The starting design is a nanobody that sits across helices, strands and a loop of its target, an HTH hxlR-type domain-containing protein. Every structure and outcome here is a computed prediction, untested by experiment.

Target sequence: MTQKNNYDRPYGCSVEATLSVIGGRWKPVIIFNLLQNDVLRFGELKKKIKGITQRMLVNQLRELEKDNIVARKVYAEVPPRVEYSLTDYGRTLEPIMISMRDWGAEHMNVKCD

Starting nanobody, numbered sequentially rather than by an antibody scheme: EVQLVESGGGLVKPGGSLRLSCAASGFTDDNNAMFWFRQAPGKEREFVSAIIGRGEIKYADSVKGRFTISRDNAKNSLYLQMNSLRAEDTAVYYCVTLDEGSDDMRAYWGQGTLVTVSS

Structure prediction before any mutation:
């Protein structure tokens, strides 16, 4: 009754599965900013991520939304507005994101914020 | 740039039906949230319906069960099927979208199409 993914390669599967969701230059940075700020509008998020283009940020957010990591909430006011936040599932990534920040700060002398 | 052109408004009797269309161009993302708002004479603009992303649909309580929103991504068009129309549905109807690719998350409004429900 329940179907499972068709994985033929046992070594690296769990890490590869994680990377399929949060891998790349931008997704971890987006997730980290939403952890720190709870809720952000698109422009606020773009300002916090140096070097990201508008088109890239849109694409990354749509992929994160499809993977149920990011929630997009639309408020039907005049004018309408949109906010981004992490889902409950997305928040389970927090220990990973914190570890990435801490490693960067310690080993590369680079700080967020 | 985003452009929105509404059509399909007109005069219809109570209980009648009308279908509004909105042709959209200039989108950077086919999953932009799209909305119908309306403004009756002497009143403020009010929300009618929305399609958000790929499937979340919302309706104002006053139109639930009578109005149906839909979109055709291939034609980049938004529709509003209005059934069982009432005099209080008389308004200018606006197609609205959010340009999430802009720095300010700007909302774009069409010029509107007039719907008059009268005997």
């Amino acid at each position: 009754m329940t179907q499972k993914n068709n994985y033929d390669r046992p070594y690296g599967c769990s890490v590869e599965a994680t990377l399929s969701v949060i891998g790349g230059r931008w997704k971890p940075v987006i997730i980290f900013n939403l952890l720190q700020n709870d809720v952000l509008r698109f422009g606020e998020l773009k300002k916090k991520i140096k070097g990201i283009t508008q088109r890239m940020l849109v694409n990354q957010l749509r992929e994160l939304e499809k993977d149920n990591i990011v929630a997009r909430k639309v408020y039907a006011e005049v004018p309408p507005r949109v906010e981004y936040s992490l889902t409950d599932y997305g928040r389970t990534l927090e220990p990973i994101m914190i570890s990435m920040r801490d490693w960067g700060a310690e080993h590369m002398n680079v700080k967020c914020d | 740039e985003v452009q929105l052109v509404e059509s399909g408004g007109g005069l219809v009797k109570p209980g009648g039906s009308l279908r509004l269309s909105c042709a959209a161009s200039g989108f950077t993302d086919d999953n932009n949230a799209m909305f119908w708002f309306r403004q009756a004479p002497g009143k403020e603009r009010e929300f009618v319906s929305a399609i958000i992303g790929r499937g979340e649909i919302k309706y104002a309580d006053s139109v639930k069960g009578r109005f149906t929103i839909s979109r055709d991504n291939a034609k980049n068009s938004l529709y509003l099927q209005m059934n069982s129309l009432r005099a209080e549905d008389t308004a200018v109807y606006y197609c609205v979208t959010l340009d999430e690719g802009s720095d300010d998350m700007r909302a774009y409004w069409g010029q509107g199409t007039l719907v008059t429900v009268s005997s």

The binder's Phe35, Phe37, Phe47, Ile52, Val96, Leu98 and Trp109 form a hydrophobic surface against the target's stretch from Val74 to Val82. Nearby, binder Asp29 forms a salt bridge with target Arg62, while binder Glu100 pairs with target Arg62 and Arg72 and hydrogen-bonds to target Tyr84.

## Design 1

Is predicted binding enhanced by tyrosine in place of Gly101 and glutamate in place of Asp103, both in CDR3?

Result: Yes, greatly enhanced. Glycine only grazes target Phe42 and Gln54, whereas tyrosine rests against both and against target Val58. Glu103 makes little contact, so the ring is the likelier contributor. This becomes the working design.

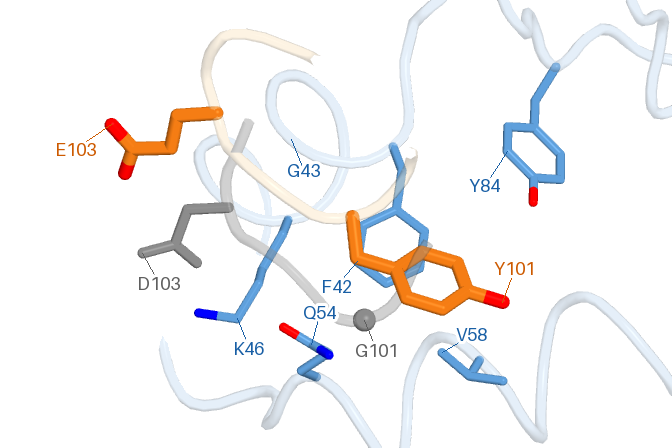
Tyrosine in place of Gly101 and glutamate in place of Asp103 (old gray, new orange), with target Phe42, Gly43, Gln54 and Val58 (blue). Dashes in these pictures mark polar contacts in a single prediction; the description keeps to bonds found in a majority of the models.

## Design 2

Are asparagine in place of Tyr101 and threonine in place of Asp104 likely to make the binder stickier?

Result: No, it is predicted to be far less sticky. No reliable pose emerges. Asp104 only brushes target Arg41, so losing the ring seems the greater cost.

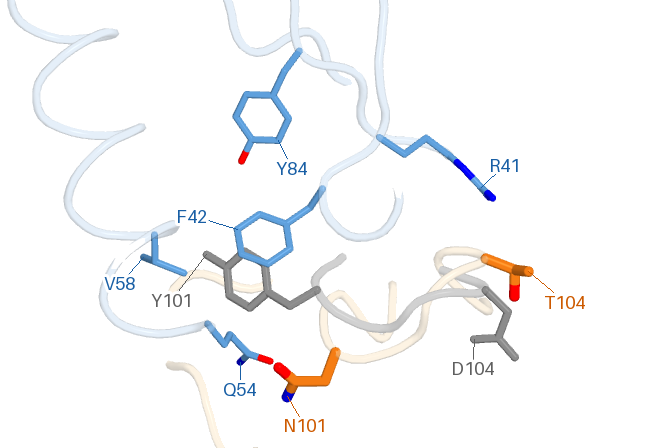
Asparagine in place of Tyr101 and threonine in place of Asp104, overlaid on the earlier pose near target Arg41, Phe42 and Val58.

## Design 3

Plainly, do tryptophan in place of Ile52 and valine in place of Glu100 help or harm?

Result: They harm predicted binding badly. The binder cannot be placed with confidence. Valine cannot supply glutamate's bonds to target Arg72 and Tyr84, and tryptophan may fit poorly beside target Val74.

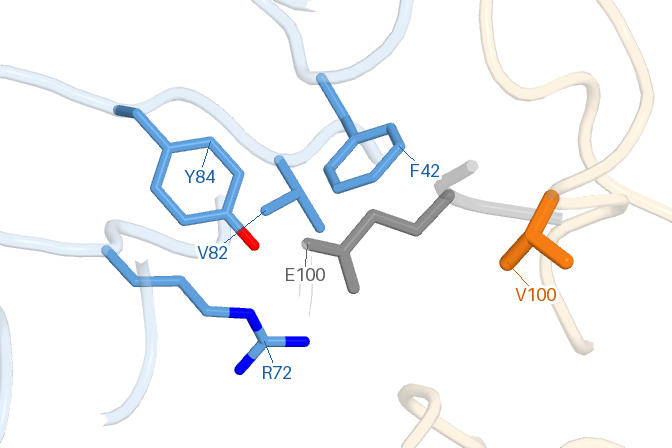
Valine in place of Glu100, overlaid on the earlier pose near target Arg72, Val82 and Tyr84.

## Design 4

Is binding enhanced by valine in place of Ile52 and alanine in place of Arg54, both in CDR2?

Result: No, predicted binding is diminished. Alanine removes a positive charge near target Arg62, but the backbone hydrogen bond between position 52 and target Arg72 disappears, along with some packing elsewhere. Those losses may outweigh the relief.

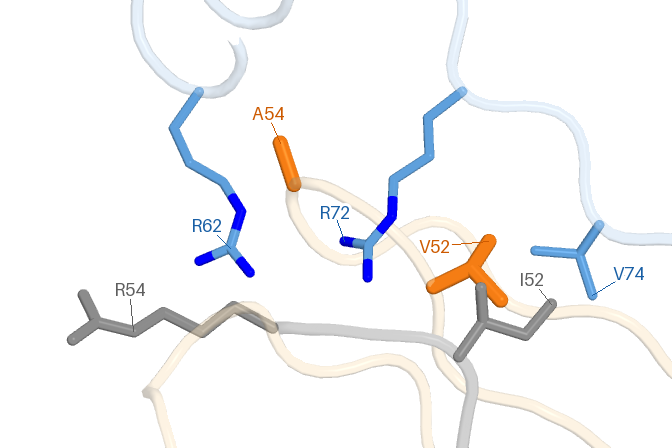
Valine in place of Ile52 and alanine in place of Arg54, with target Arg62, Arg72 and Val74.

## Design 5

Will valine in place of Ala33 and glycine in place of Met105 make the binder stickier?

Result: Yes, it is expected to be stickier. Methionine's packing is lost, but Glu103 gains a salt bridge to target Lys47, Asp104 a backbone hydrogen bond to target Arg41, and Ala107 contact with target Pro80. Glycine may let CDR3 settle differently, though Val33, lightly touching the target from CDR1, could contribute. Both mutations join the working design.

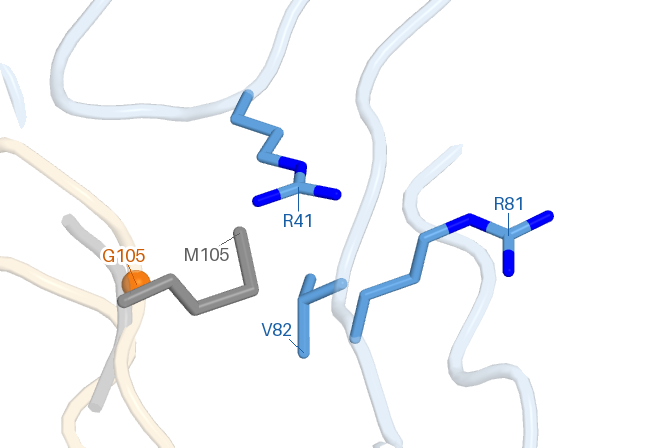
Glycine in place of Met105, with target Arg41, Arg81 and Val82.

## Design 6

Do alanine in place of Arg54 and leucine in place of Tyr101 help or harm?

Result: They harm modelled binding severely. In the working design, Arg54 now lies against target Arg62 and Arg72 and pairs with target Glu65. Alanine loses all of this, while leucine keeps only target Gln54 among the ring's partners.

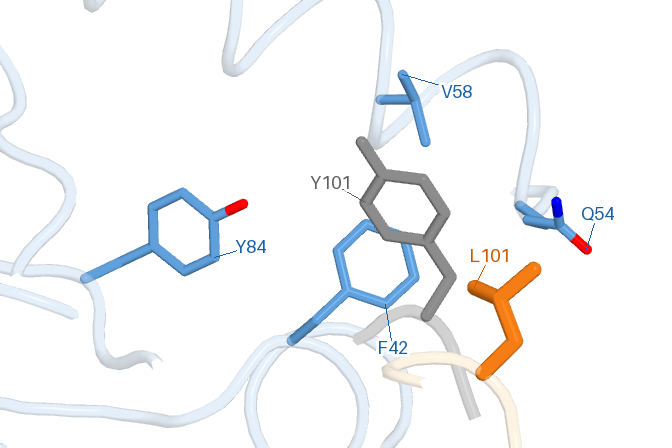
Leucine in place of Tyr101, with target Phe42, Gln54 and Val58.

## Design 7

Is binding enhanced by valine in place of Ile52 and glycine in place of Tyr101?

Result: No, computed binding is diminished. Valine still meets target Val74 but loses the backbone bond to target Arg72. Glycine has no side chain to cover target Phe42 and Val58.

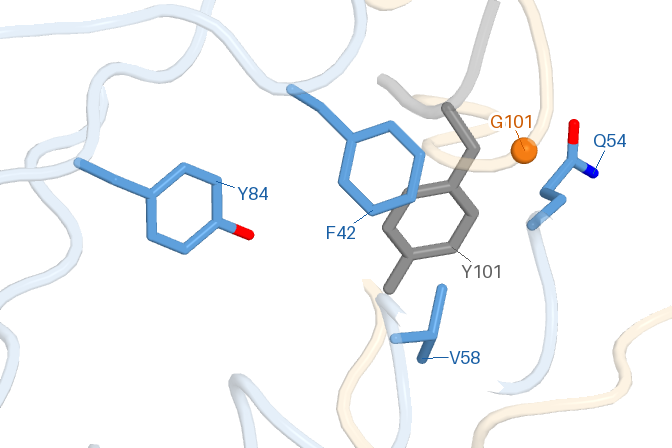
Glycine in place of Tyr101, with target Phe42, Gln54 and Val58.

## Design 8

Are isoleucine in place of Asp30 and phenylalanine in place of Tyr101 likely to add stickiness?

Result: No, it is predicted to be about the same. Position 30 makes no lasting contact either way, and phenylalanine packs as tyrosine does, suggesting that the ring matters more than its hydroxyl. Neither mutation is kept.

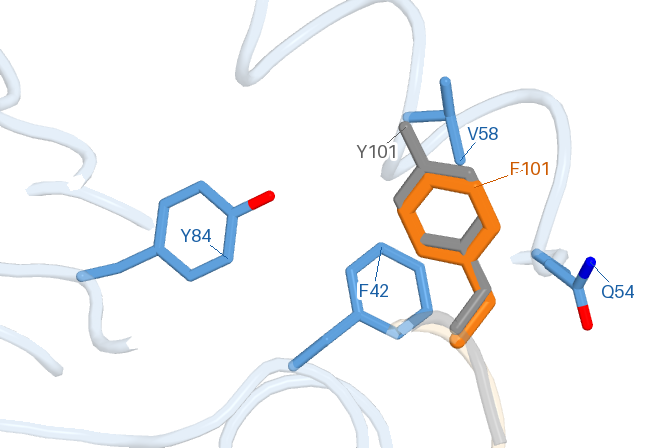
Phenylalanine in place of Tyr101, with target Phe42, Gln54 and Val58.

## Design 9

Do aspartate in place of Phe35 and arginine in place of Tyr101 help or harm?

Result: They do great harm to predicted binding. No dependable pose is found. Both mutations put charges where aromatic rings cover largely nonpolar surface, which for Phe35 is target Val74, Ala76 and Pro80. Burying charge there is probably costly.

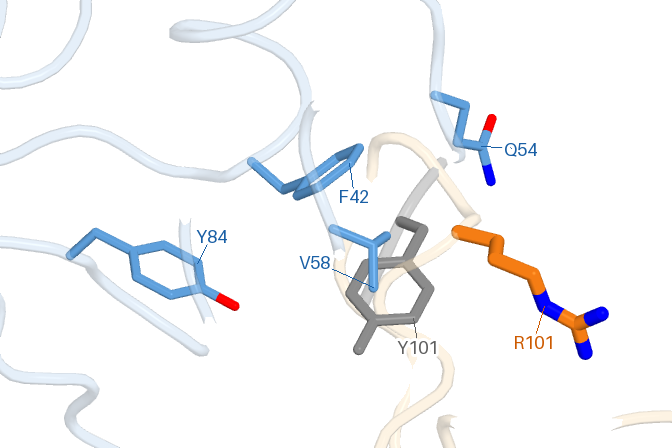
Arginine in place of Tyr101, with target Phe42, Gln54 and Val58.

## Design 10

Is binding enhanced by valine in place of Tyr101 and aspartate in place of Glu103?

Result: No, modelled binding is sharply diminished. Aspartate keeps the salt bridge to target Lys47, though not the packing against it. Valine is hydrophobic but apparently too short to reach target Phe42 and Val58.

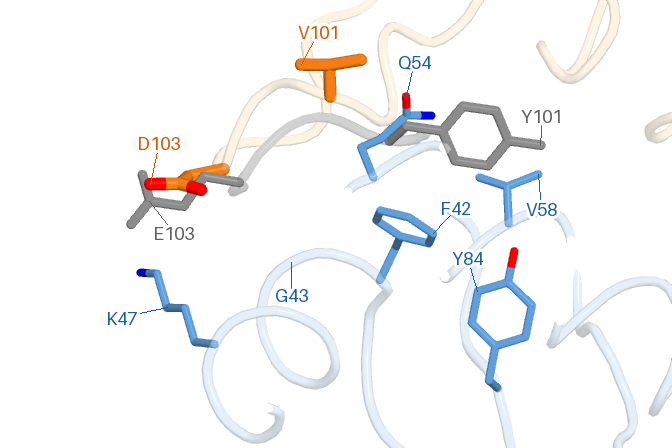
Valine in place of Tyr101 and aspartate in place of Glu103, with target Phe42, Lys47 and Val58.

## Design 11

Will tryptophan in place of Ile52 and arginine in place of Ser102 make the binder stickier?

Result: No, it is expected to be much less sticky. Arginine, like serine, only skims target Gly43. Tryptophan's bulk may displace CDR2, since its backbone bond to target Arg72 and Arg54's salt bridge to target Glu65 both vanish.

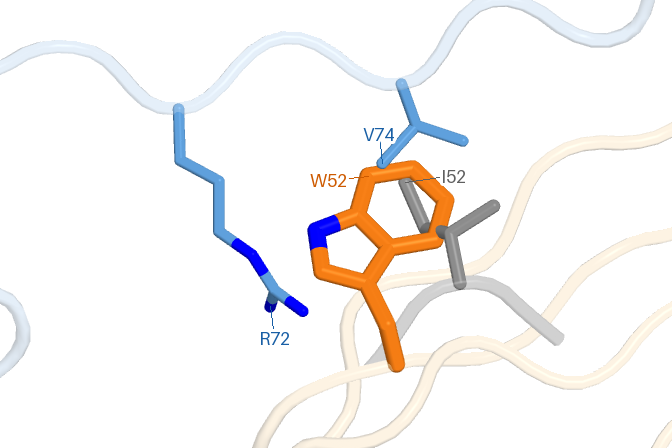
Tryptophan in place of Ile52, with target Arg72 and Val74.

## Design 12

Plainly, do aspartate in place of Arg54 and phenylalanine in place of Val96 help or harm?

Result: They harm computed binding greatly. Without a trustworthy pose we can only infer why: aspartate may repel target Glu65, and phenylalanine may crowd target Pro80.

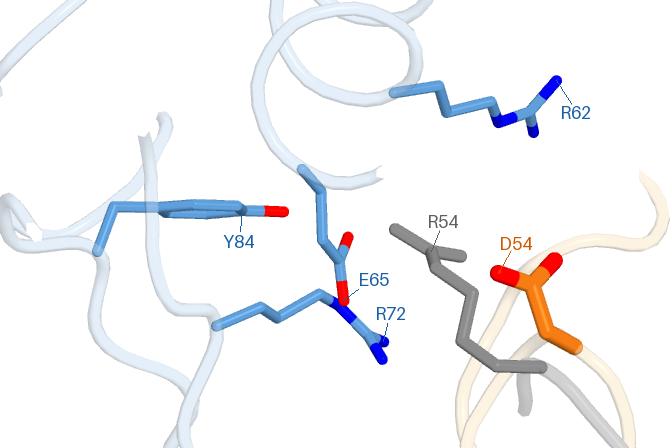
Aspartate in place of Arg54, with target Arg62, Glu65 and Arg72.

## Design 13

Is binding enhanced by aspartate in place of Glu100 and threonine in place of Asp104?

Result: No, predicted binding is greatly diminished. Aspartate keeps glutamate's contacts, but position 104 loses its backbone bond to target Arg41, and Arg54 loses target Glu65. The shorter acid or the branched threonine may shift the loops.

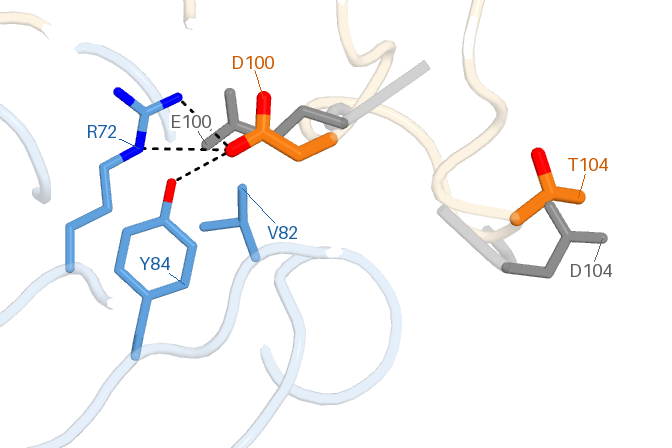
Aspartate in place of Glu100 and threonine in place of Asp104, with target Arg72, Val82 and Tyr84.

## Design 14

Are valine in place of Ile52 and asparagine in place of Tyr101 likely to add stickiness?

Result: No, the modelled binder is far less sticky. Asparagine hydrogen-bonds to target Gln54 but gives up target Phe42 and Val58, and Arg54 again loses its salt bridge. A polar bond seems a poor substitute for the ring.

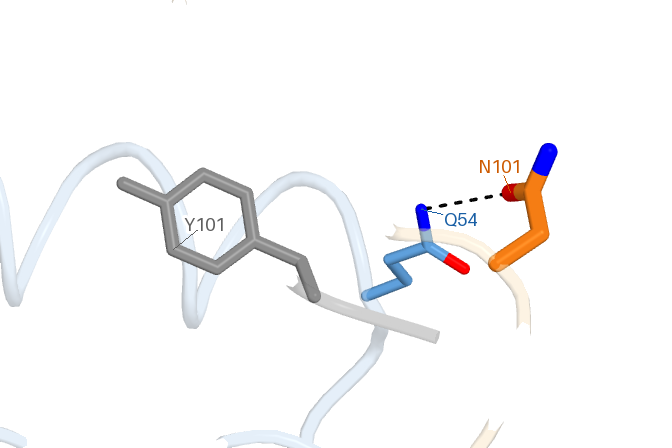
Asparagine in place of Tyr101 beside target Gln54, with the old binder overlaid on the new pose.

## Design 15

Do tryptophan in place of Val33 and proline in place of Leu98 help or harm?

Result: They harm predicted binding badly. Tryptophan adds packing against target Arg72, Val74 and Val82, yet CDR2 loses its bonds to target Arg72 and Glu65, and proline loses contact with target Arg81. Crowding or a constrained backbone could be responsible.

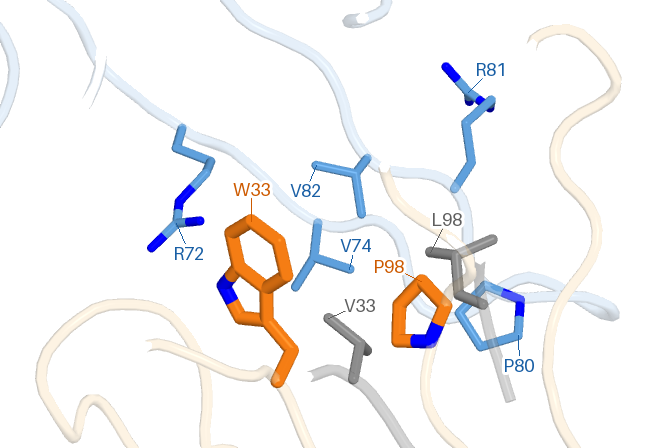
Tryptophan in place of Val33 and proline in place of Leu98, with target Arg72, Val74, Arg81 and Val82.

## Design 16

Is binding enhanced by tryptophan in place of Arg54 and methionine in place of Leu98?

Result: No, computed binding is diminished. Methionine keeps leucine's contacts, and tryptophan still lies against target Arg62 and Arg72. The missing salt bridge to target Glu65 is a plausible cause.

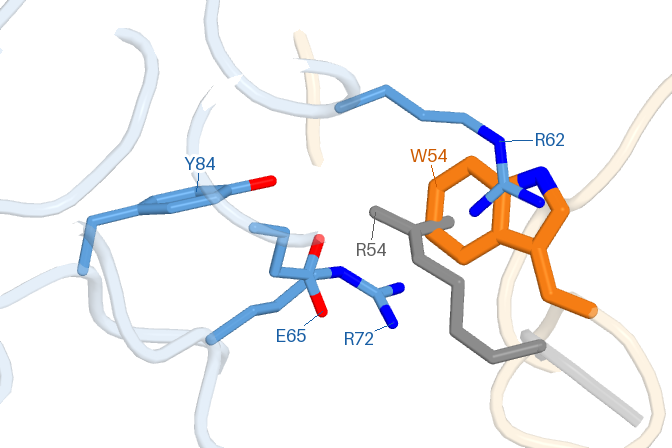
Tryptophan in place of Arg54, with target Arg62, Glu65 and Arg72.

## Design 17

Will alanine in place of Arg54 and threonine in place of Ser102 make the binder stickier?

Result: No, it is predicted to be less sticky. Threonine hardly meets the target, while alanine forfeits arginine's packing and salt bridge. Design 6 shares this alanine and falls further, which suggests that its Leu101 carries a separate cost.

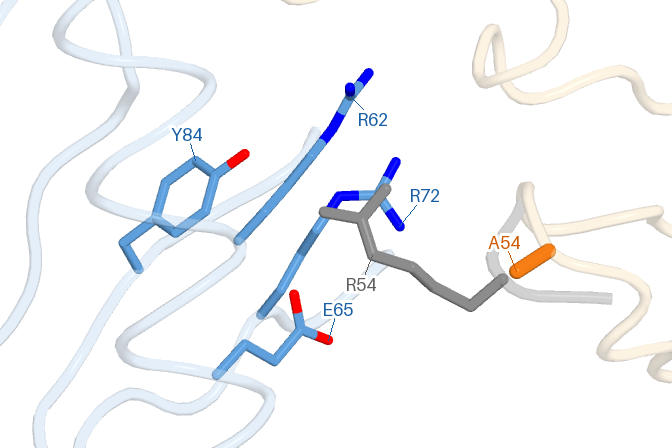
Alanine in place of Arg54, with target Arg62, Glu65 and Arg72.

## Design 18

Do asparagine in place of Met34 and valine in place of Ile52 help or harm?

Result: They help predicted binding. Position 34, in CDR1, has no stable target contact before or after. Valine here keeps both the packing against target Val74 and the backbone bond to target Arg72, while Leu98 loses target Val82. These contacts do not explain the gain. Both mutations enter the working design.

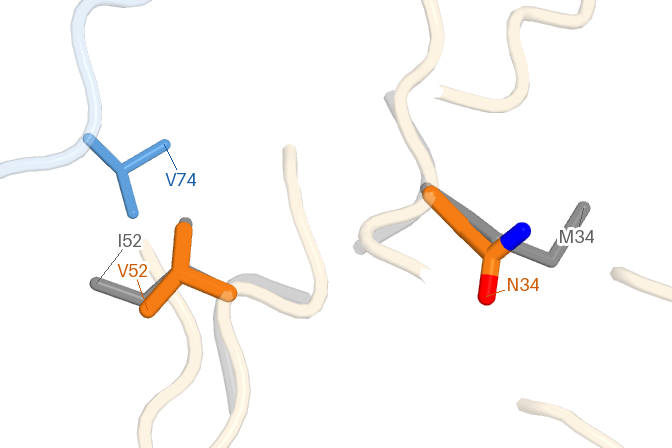
Asparagine in place of Met34 and valine in place of Ile52, with target Val74.

## Design 19

Is binding enhanced by glutamate in place of Arg54 and proline in place of Asp104?

Result: No, modelled binding is greatly diminished. Glutamate pairs with target Arg62 but gives up target Glu65 and Arg72. Proline, rigid and lacking an amide hydrogen, loses the backbone bond to target Arg41. The new salt bridge apparently cannot compensate.

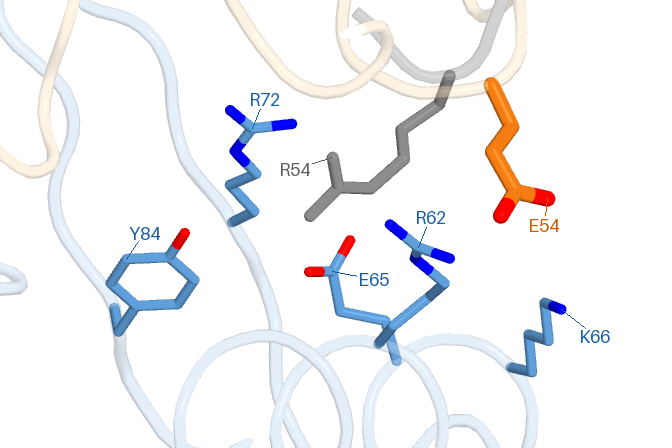
Glutamate in place of Arg54, with target Arg62, Glu65 and Arg72.

## What the target wants

Design 18 is the best overall, with a confidently modelled interface and far better predicted binding than the start. Its mutations give it Val33, Asn34, Val52, Tyr101, Glu103 and Gly105.

Final sequence: EVQLVESGGGLVKPGGSLRLSCAASGFTDDNNVNFWFRQAPGKEREFVSAIVGRGEIKYADSVKGRFTISRDNAKNSLYLQMNSLRAEDTAVYYCVTLDEYSEDGRAYWGQGTLVTVSS

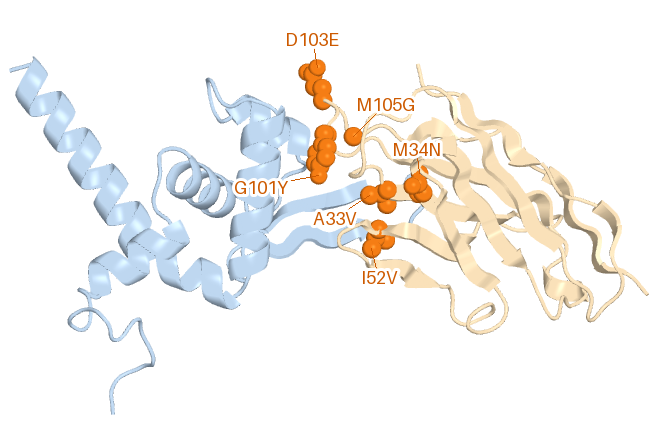
The final complex, with the target pale blue, the binder pale orange and the mutated side chains as orange spheres.

Because the mutations come in pairs, preferences at single positions are inferences. The predictions favor an aromatic ring at binder position 101, tyrosine or phenylalanine, against target Phe42, Gln54 and Val58. They also favor keeping the hydrophobic surface of binder Phe35, Phe37, Phe47, Leu98 and Trp109 around the target's Val74 to Arg81, with valine or isoleucine at binder position 52.

Among polar contacts, they favor Glu100 reaching target Arg72 and Tyr84, Glu103 pairing with target Lys47, and Arg54 pairing with target Glu65 despite the arginines nearby. The backbone bond from Asp104 to target Arg41, perhaps helped by binder Gly105, also seems worth keeping.

They weigh against nonaromatic residues at binder position 101, charge at 35, tryptophan at 33 or 52, proline at 98 or 104, and replacing Arg54. Here, a new contact seldom appears to repay the loss of the ring's packing or of CDR2's polar bonds.